A phenylalanine on one helix of the target, flanked by a tyrosine and a pair of leucines, marks a hydrophobic patch with charged residues around its rim. The target is a TetR family transcriptional regulator C-terminal domain-containing protein from Pseudonocardiaceae, possibly a single domain of it, and the binder is an 87-residue minibinder. All structures and outcomes here are computed predictions, not laboratory measurements.

Target: MTSLNRPGPALDTVRDFIRSYVTECREDAERKGCLVTNTATELLPRDAKAARRVDIAFGELEAALAGTLSRAQQEGDLAPDKDPRALARFLVTFIQGIRVVGKTDDARRLHEAVDQALSLLA

Starting binder: SGASAALFQQFFSPRILEFLAKQGAPAARLLRDLREIVEDLAEESGDPEFRRLADEMREIERTQGDGVSADEVIRKSREVQAELRRQ

That phenylalanine is target Phe17, which meets Ile16 and Phe19 of binder helix 2. Binder helix 1 lies against target Val54, Ala57 and Phe58, while helices 3 and 5 reach the charged rim. Each candidate applies swaps to the parent, the best design so far, and is compared with it.

## Candidate 1

The swaps are Ala3Arg, Leu20Phe and Arg29Leu. In the parent, Ala3 in helix 1 grazes target Leu43, Asp47 and Ala50, Leu20 in helix 2 rests on target Leu61, and Arg29 in helix 3 forms a salt bridge with target Glu60.

The modelled interface deteriorates sharply, and the binder cannot be placed reliably. Crowding at position 20 or removal of the salt bridge could be responsible.

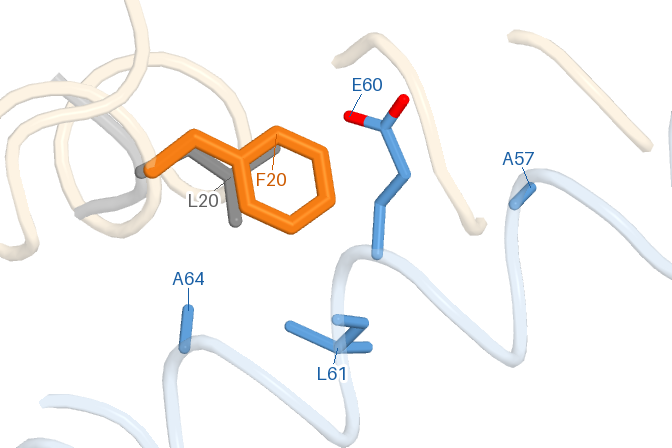
Leu20Phe laid onto the parent's pose, with the old side chain gray, the new one orange, and target Ala57, Glu60, Leu61 and Ala64 blue. Each close-up shows one of several predicted models, with close polar atoms joined by dashes; the discussion ignores those that don't recur across predictions.

## Candidate 2

Ala3Glu changes the same peripheral alanine, and Phe19Leu replaces a ring lying among target Thr13, Phe17, Leu61, Ala64 and Leu65.

With this pair the modelled interface deteriorates. Leu19 no longer reaches target Thr13 or Leu61, and Glu3 sits near the like charge of target Asp47. Both poorer filling and repulsion may contribute.

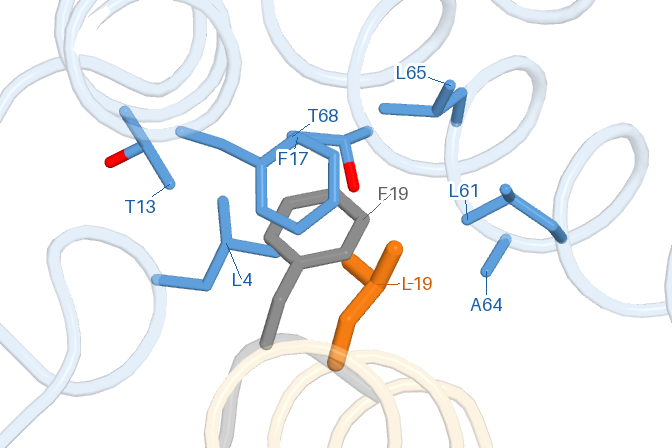
Phe19Leu among target Thr13, Phe17, Leu61, Ala64 and Leu65.

## Candidate 3

Ala3Pro comes with Ile16Val and Asp33Arg. Ala3 makes only glancing contact, Ile16 touches target Phe17 and Tyr21, and Asp33 in helix 3 lies near the similarly negative target Glu60.

The modelled interface improves, making this the parent. Pro3 rests against target Leu43, Val16 keeps both aromatic neighbours, and Arg33 touches target Ile56 and bridges to Glu60. Turning repulsion into attraction is a plausible cause, though no swap is tested alone.

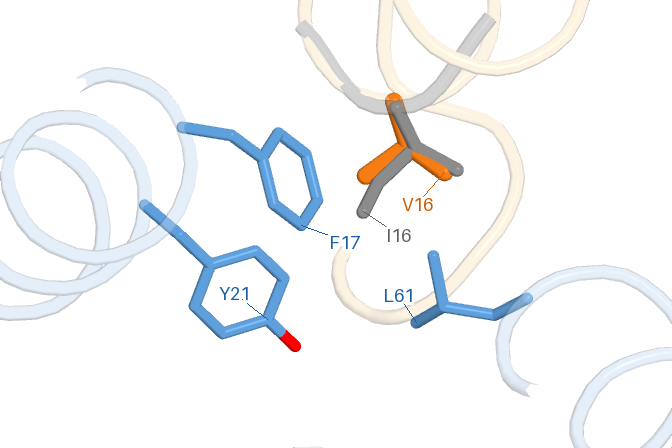
Ile16Val beside target Phe17, Tyr21 and Leu61.

## Candidate 4

This candidate carries Gln10Thr, Arg29Lys and Arg33Asn. Gln10 in helix 1 contacts target Thr39, Ala40 and Arg99, with hydrogen bonds to Tyr21 and the Ala40 backbone. Both binder arginines pair with target Glu60.

Here the modelled interface deteriorates. Lys29 keeps its salt bridge, but Thr10 retains only the backbone bond to target Tyr21, and Asn33 has no lasting contact. The shorter side chains at 10 and 33 probably lack the reach.

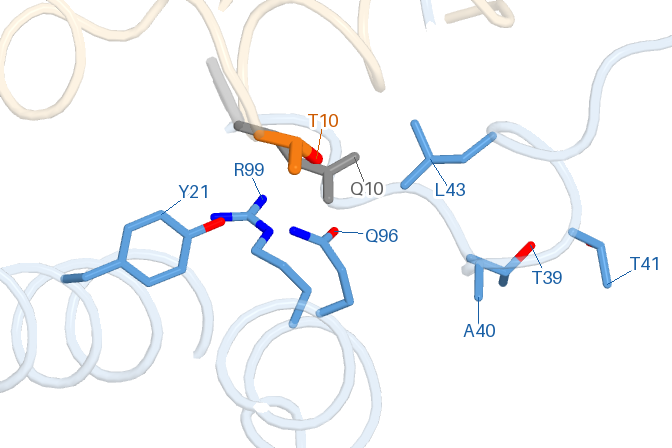
Gln10Thr near target Tyr21, Thr39, Ala40 and Arg99.

## Candidate 5

The swaps are Gln10Pro, Val16Ile and Gln23Met. Gln10 bonds to target Tyr21 and Ala40, Val16 touches target Phe17 and Tyr21, and Gln23 in helix 2 hydrogen-bonds to target Thr68 and Arg71.

The modelled interface deteriorates. Ile16 keeps the same neighbours, Pro10 touches only target Arg99, and Met23 lies against target Ala64, Leu65 and Thr68 without hydrogen bonds. Proline may also distort helix 1, where Pro3, Leu7 and Phe11 each lose some contact.

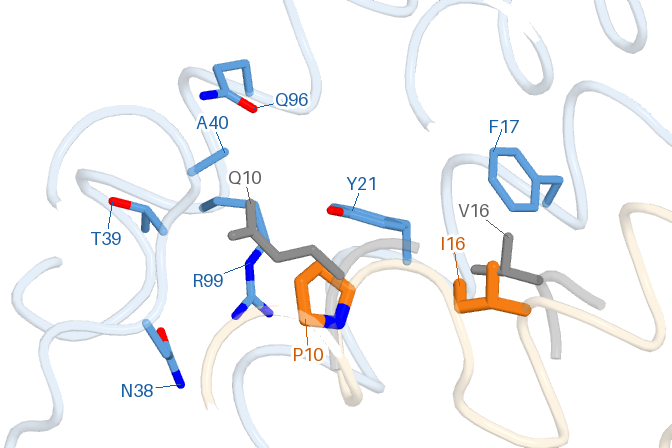
Gln10Pro and Val16Ile with target Phe17, Tyr21, Ala40 and Arg99.

## Candidate 6

Phe11Tyr is paired with Arg85Asp. Phe11 in helix 1 covers target Ala57, Phe58 and Leu61, and Arg85 in helix 5 bridges to target Glu24 and Asp28.

Together they make the modelled interface deteriorate. Tyr11 adds a hydrogen bond to target Gln96, but binder Gln10 loses its bond to target Ala40. Asp85 pairs with target Lys32 yet sits close to Asp28. Reversing the charge beside this acidic stretch is a likely cost.

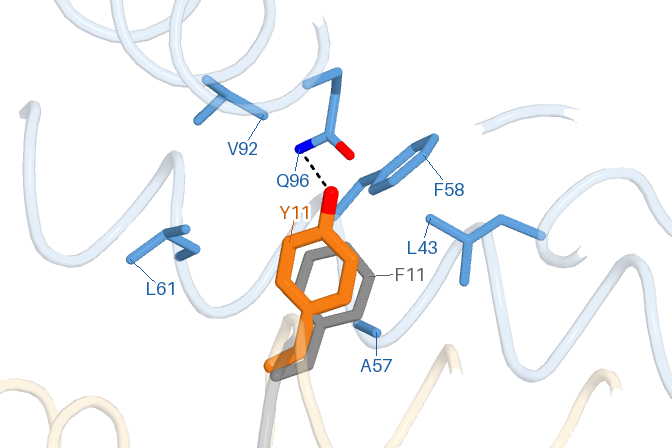
Phe11Tyr among target Ala57, Phe58, Leu61 and Gln96.

## Candidate 7

Phe11Val and Phe12Ile remove adjacent rings from helix 1. Both rings touch target Ala57, and Phe11 also reaches target Phe58 and Leu61.

The modelled interface holds about level, and the parent stays. Val11 keeps target Ala57 and Phe58, Ile12 makes no persistent contact, and binder Gln10 now meets target Phe58. Neither ring appears essential.

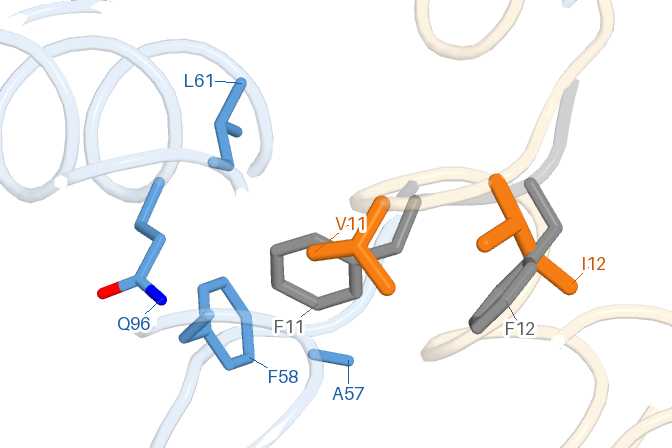
Phe11Val and Phe12Ile beside target Ala57, Phe58 and Leu61.

## Candidate 8

Phe19Ile, Ile37His and Asp40Gln come together. Phe19 occupies the hydrophobic patch. In helix 3, Ile37 leans on target Arg53, and Asp40 forms salt bridges with target Lys49 and Arg53.

A steep deterioration of the modelled interface follows, leaving no trustworthy pose to inspect. Branched isoleucine may fill the ring's space poorly, although the helix 3 swaps could share the blame.

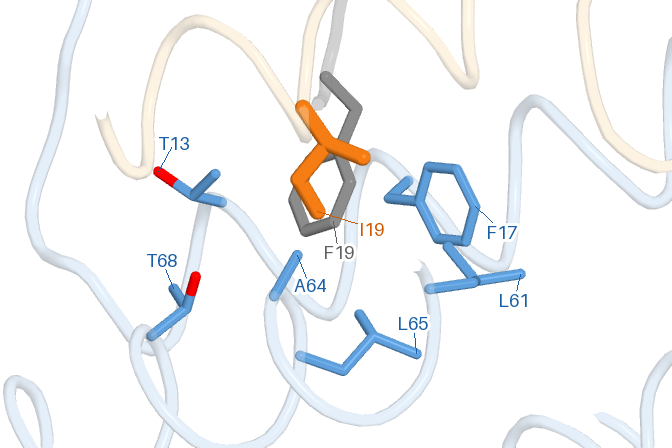
Phe19Ile laid onto the parent's pose, with target Thr13, Phe17, Leu61 and Leu65.

## Candidate 9

Phe19Tyr adds a hydroxyl to the ring beside target Phe17, and Asp40Gln neutralizes the partner of target Lys49 and Arg53.

There is essentially no change in the modelled interface, and neither swap is kept. Tyr19 preserves the ring's contacts and hydrogen-bonds to target Thr68 and the Ala64 backbone. Gln40 touches target Arg53 without a salt bridge. Gains and losses may cancel.

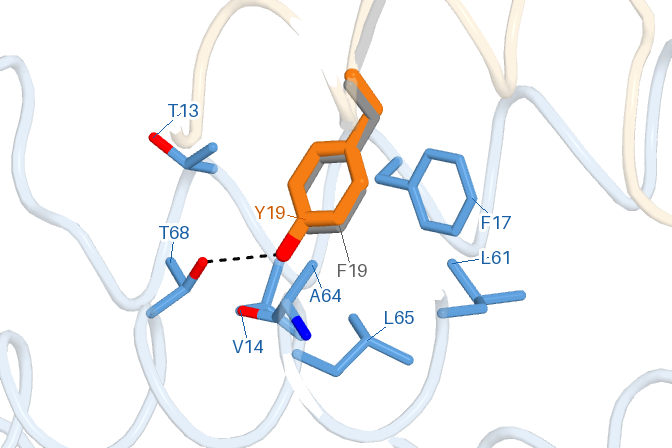
Phe19Tyr among target Phe17, Leu61, Ala64 and Thr68.

## Candidate 10

The swaps are Phe11Val and Lys22Arg. Phe11 lies over target Ala57, Phe58 and Leu61, while Lys22 in helix 2 has no regular target partner.

The modelled interface improves, and both swaps carry forward. Val11 gives up target Leu61, binder Leu7 gains target Leu43, Ala57 and Phe58, and Arg22 stays unengaged. A smaller residue may let helix 1 settle differently, but the same valine brings no net gain in candidate 7, so the credit is uncertain.

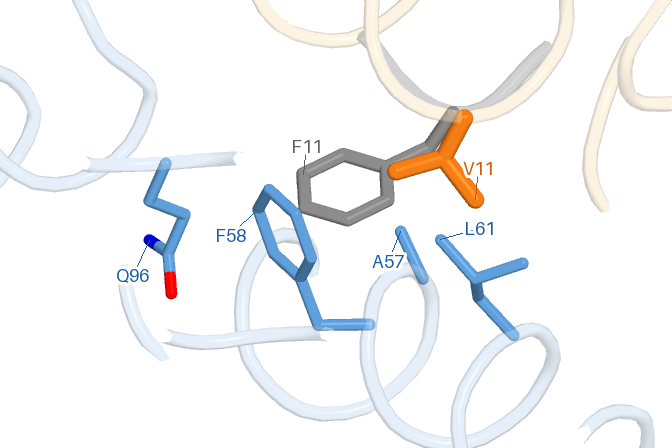
Phe11Val beside target Ala57, Phe58, Leu61 and Gln96.

## Candidate 11

Leu7Ile accompanies Arg15Val. Leu7 touches target Leu43, Arg53, Val54, Ala57 and Phe58. Arg15 in helix 2 lies along target Ser20 and bridges to Glu24.

This pair improves the modelled interface and enters the parent. Ile7 contacts target Ala50 and Val54. Val15 nestles among target Phe17, Ser20, Tyr21 and Glu24, and both its backbone and binder Ser13 hydrogen-bond to that glutamate. This snug arrangement may outweigh the lost salt bridge, though Ile7 could also contribute.

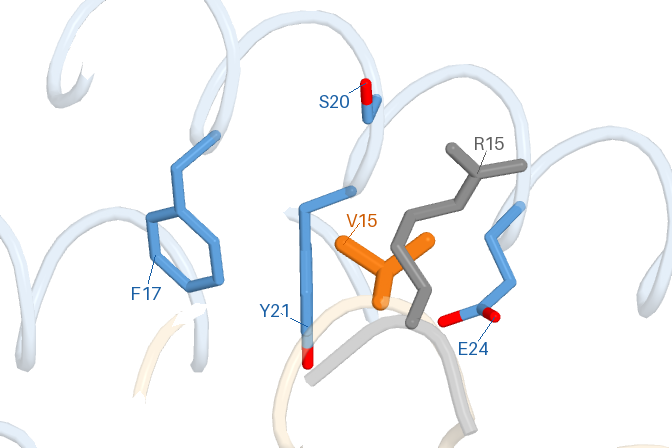
Arg15Val among target Phe17, Ser20, Tyr21 and Glu24.

## Candidate 12

Phe19Asn replaces the ring in the hydrophobic patch, and Gln81Glu alters a helix 5 residue that hydrogen-bonds to target Glu24.

The modelled interface deteriorates severely. Asn19 touches only target Phe17, and Glu81 puts a negative charge beside target Glu24, which loses its bond to binder Ser13. A small polar group among leucines and a pair of facing acids are both probably costly.

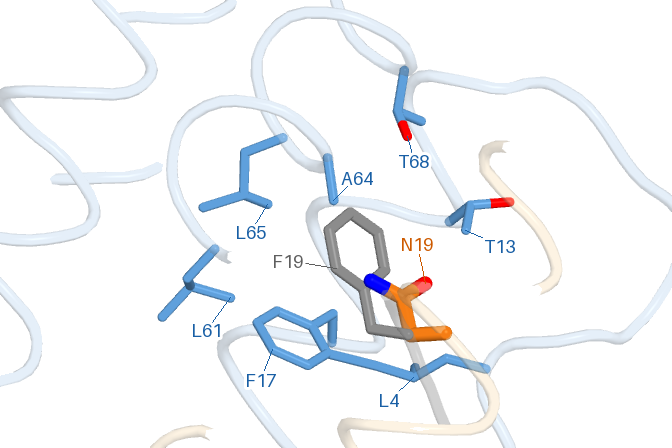
Phe19Asn among target Thr13, Phe17, Leu61 and Leu65.

## Candidate 13

This candidate combines Ala25Phe, Gln81Met and Arg85Tyr. Ala25, in a loop, brushes target Glu60. Gln81 bonds to target Glu24, and Arg85 now bridges to target Glu27 and Asp28.

Relative to the parent, the modelled interface deteriorates. Phe25 rests on target Glu60, which loses its bridge to binder Arg29. Met81 touches target Glu24, and Tyr85 hydrogen-bonds to target Asp28. These neutral contacts seem a poor exchange for charge pairs.

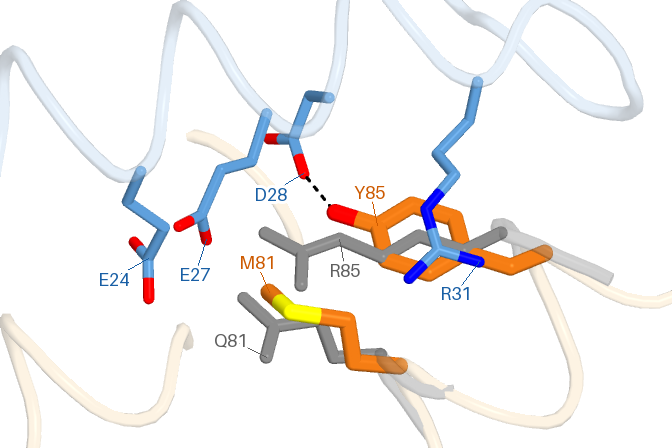
Arg85Tyr and Gln81Met facing target Glu24, Glu27, Asp28 and Arg31.

## Candidate 14

The swaps are Phe19Ile, Asp40Pro and Leu84Asp. Phe19 fills the patch at target Phe17, Asp40 pairs with target Lys49 and Arg53, and Leu84 in helix 5 skims target Gly33 and Cys34.

The deterioration of the modelled interface is large, and the binder's position becomes uncertain. Losing the ring is one suspect, and a helix-breaking proline in helix 3 is another.

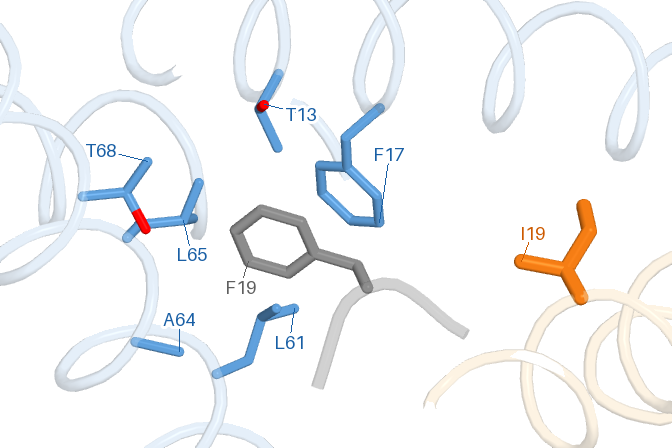
Phe19Ile overlaid on the parent's pose, with target Phe17, Leu61, Ala64 and Leu65.

## Candidate 15

Val15His comes with Arg85Lys. Val15 sits among target Phe17, Ser20, Tyr21 and Glu24, while Arg85 pairs with target Glu27 and Asp28.

The modelled interface deteriorates. His15 keeps only target Ser20, and Lys85 loses the salt bridges while remaining near the positive target Arg31. Histidine may fit the niche badly, and lysine apparently cannot reproduce the bonding of arginine's broad tip here.

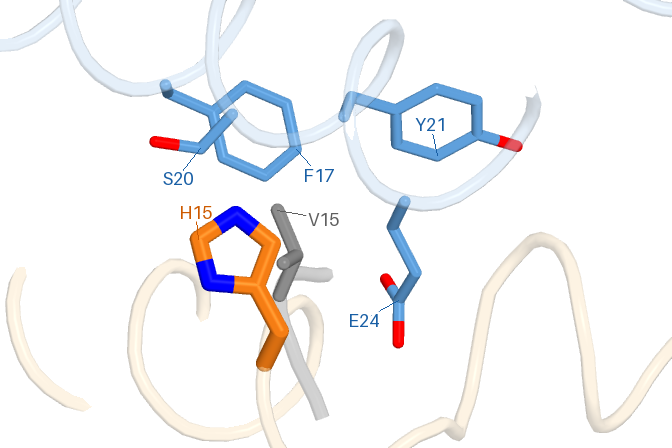
Val15His beside target Phe17, Ser20, Tyr21 and Glu24.

## Candidate 16

Pro14Tyr, Arg22Ser and Gln87Ser change two helix 2 residues and the chain's end, which only graze target Glu24, Thr13 and Gly33, respectively.

With these swaps the modelled interface deteriorates greatly, and the pose shifts. Tyr14 still only grazes target Glu24, neither serine finds a partner, and binder Gln10 loses its backbone bond to target Tyr21. Contacts at the swapped positions do not explain the loss. Pro14 may help shape the start of helix 2.

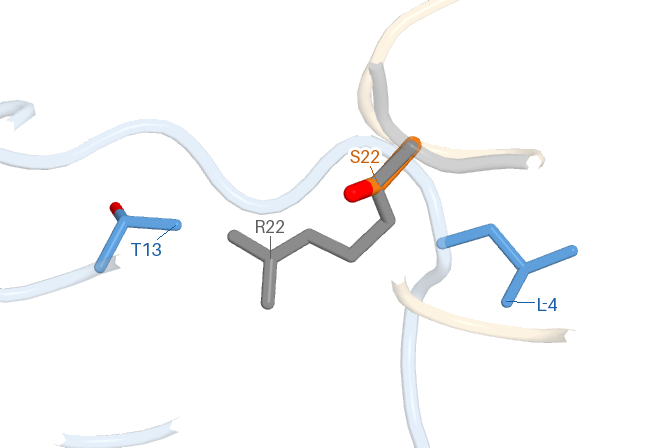
Arg22Ser near target Leu4 and Thr13.

## The resulting design

Candidate 11 is the best overall, with a modelled interface that is confidently predicted and greatly improved over the start. It carries Ala3Pro, Leu7Ile, Phe11Val, Arg15Val, Ile16Val, Lys22Arg and Asp33Arg.

Final binder: SGPSAAIFQQVFSPVVLEFLARQGAPAARLLRRLREIVEDLAEESGDPEFRRLADEMREIERTQGDGVSADEVIRKSREVQAELRRQ

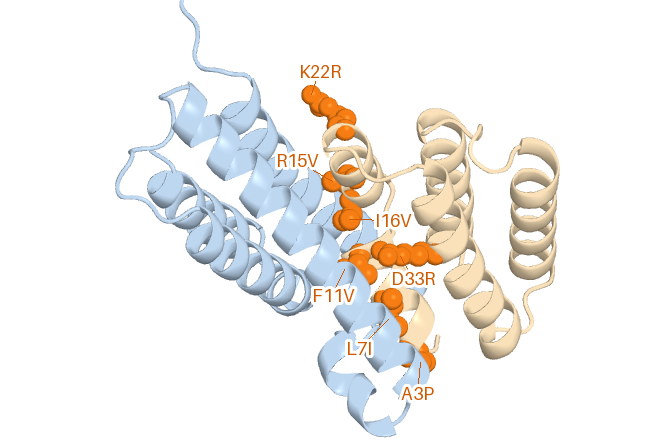
The final complex, with the target pale blue, the binder pale orange, and side chains that differ from the start as orange spheres.

## What the predictions favor

The predictions favor an aromatic ring at binder position 19, against target Phe17, Leu61 and Leu65. Tyrosine appears tolerated, whereas every candidate with leucine, isoleucine or asparagine there deteriorates, always alongside other swaps. Nearby, compact hydrophobic residues suit the model: valines at 15 and 16 against target Phe17 and Tyr21, leucine at 20, and Pro3, Ile7 and Val11 along helix 1.

Around this core, the predictions favor glutamines at binder positions 10, 23 and 81 for hydrogen bonding. They also favor complementary charges: positive residues at 29 and 33 facing target Glu60, aspartate at 40 facing target Lys49 and Arg53, and arginine at 85 facing target Glu27 and Asp28. Although no swap is tested alone, the pattern argues against acids at binder positions 3, 81 and 85, prolines at 10 and 40, and assuming that lightly contacting residues such as Pro14 are free to change.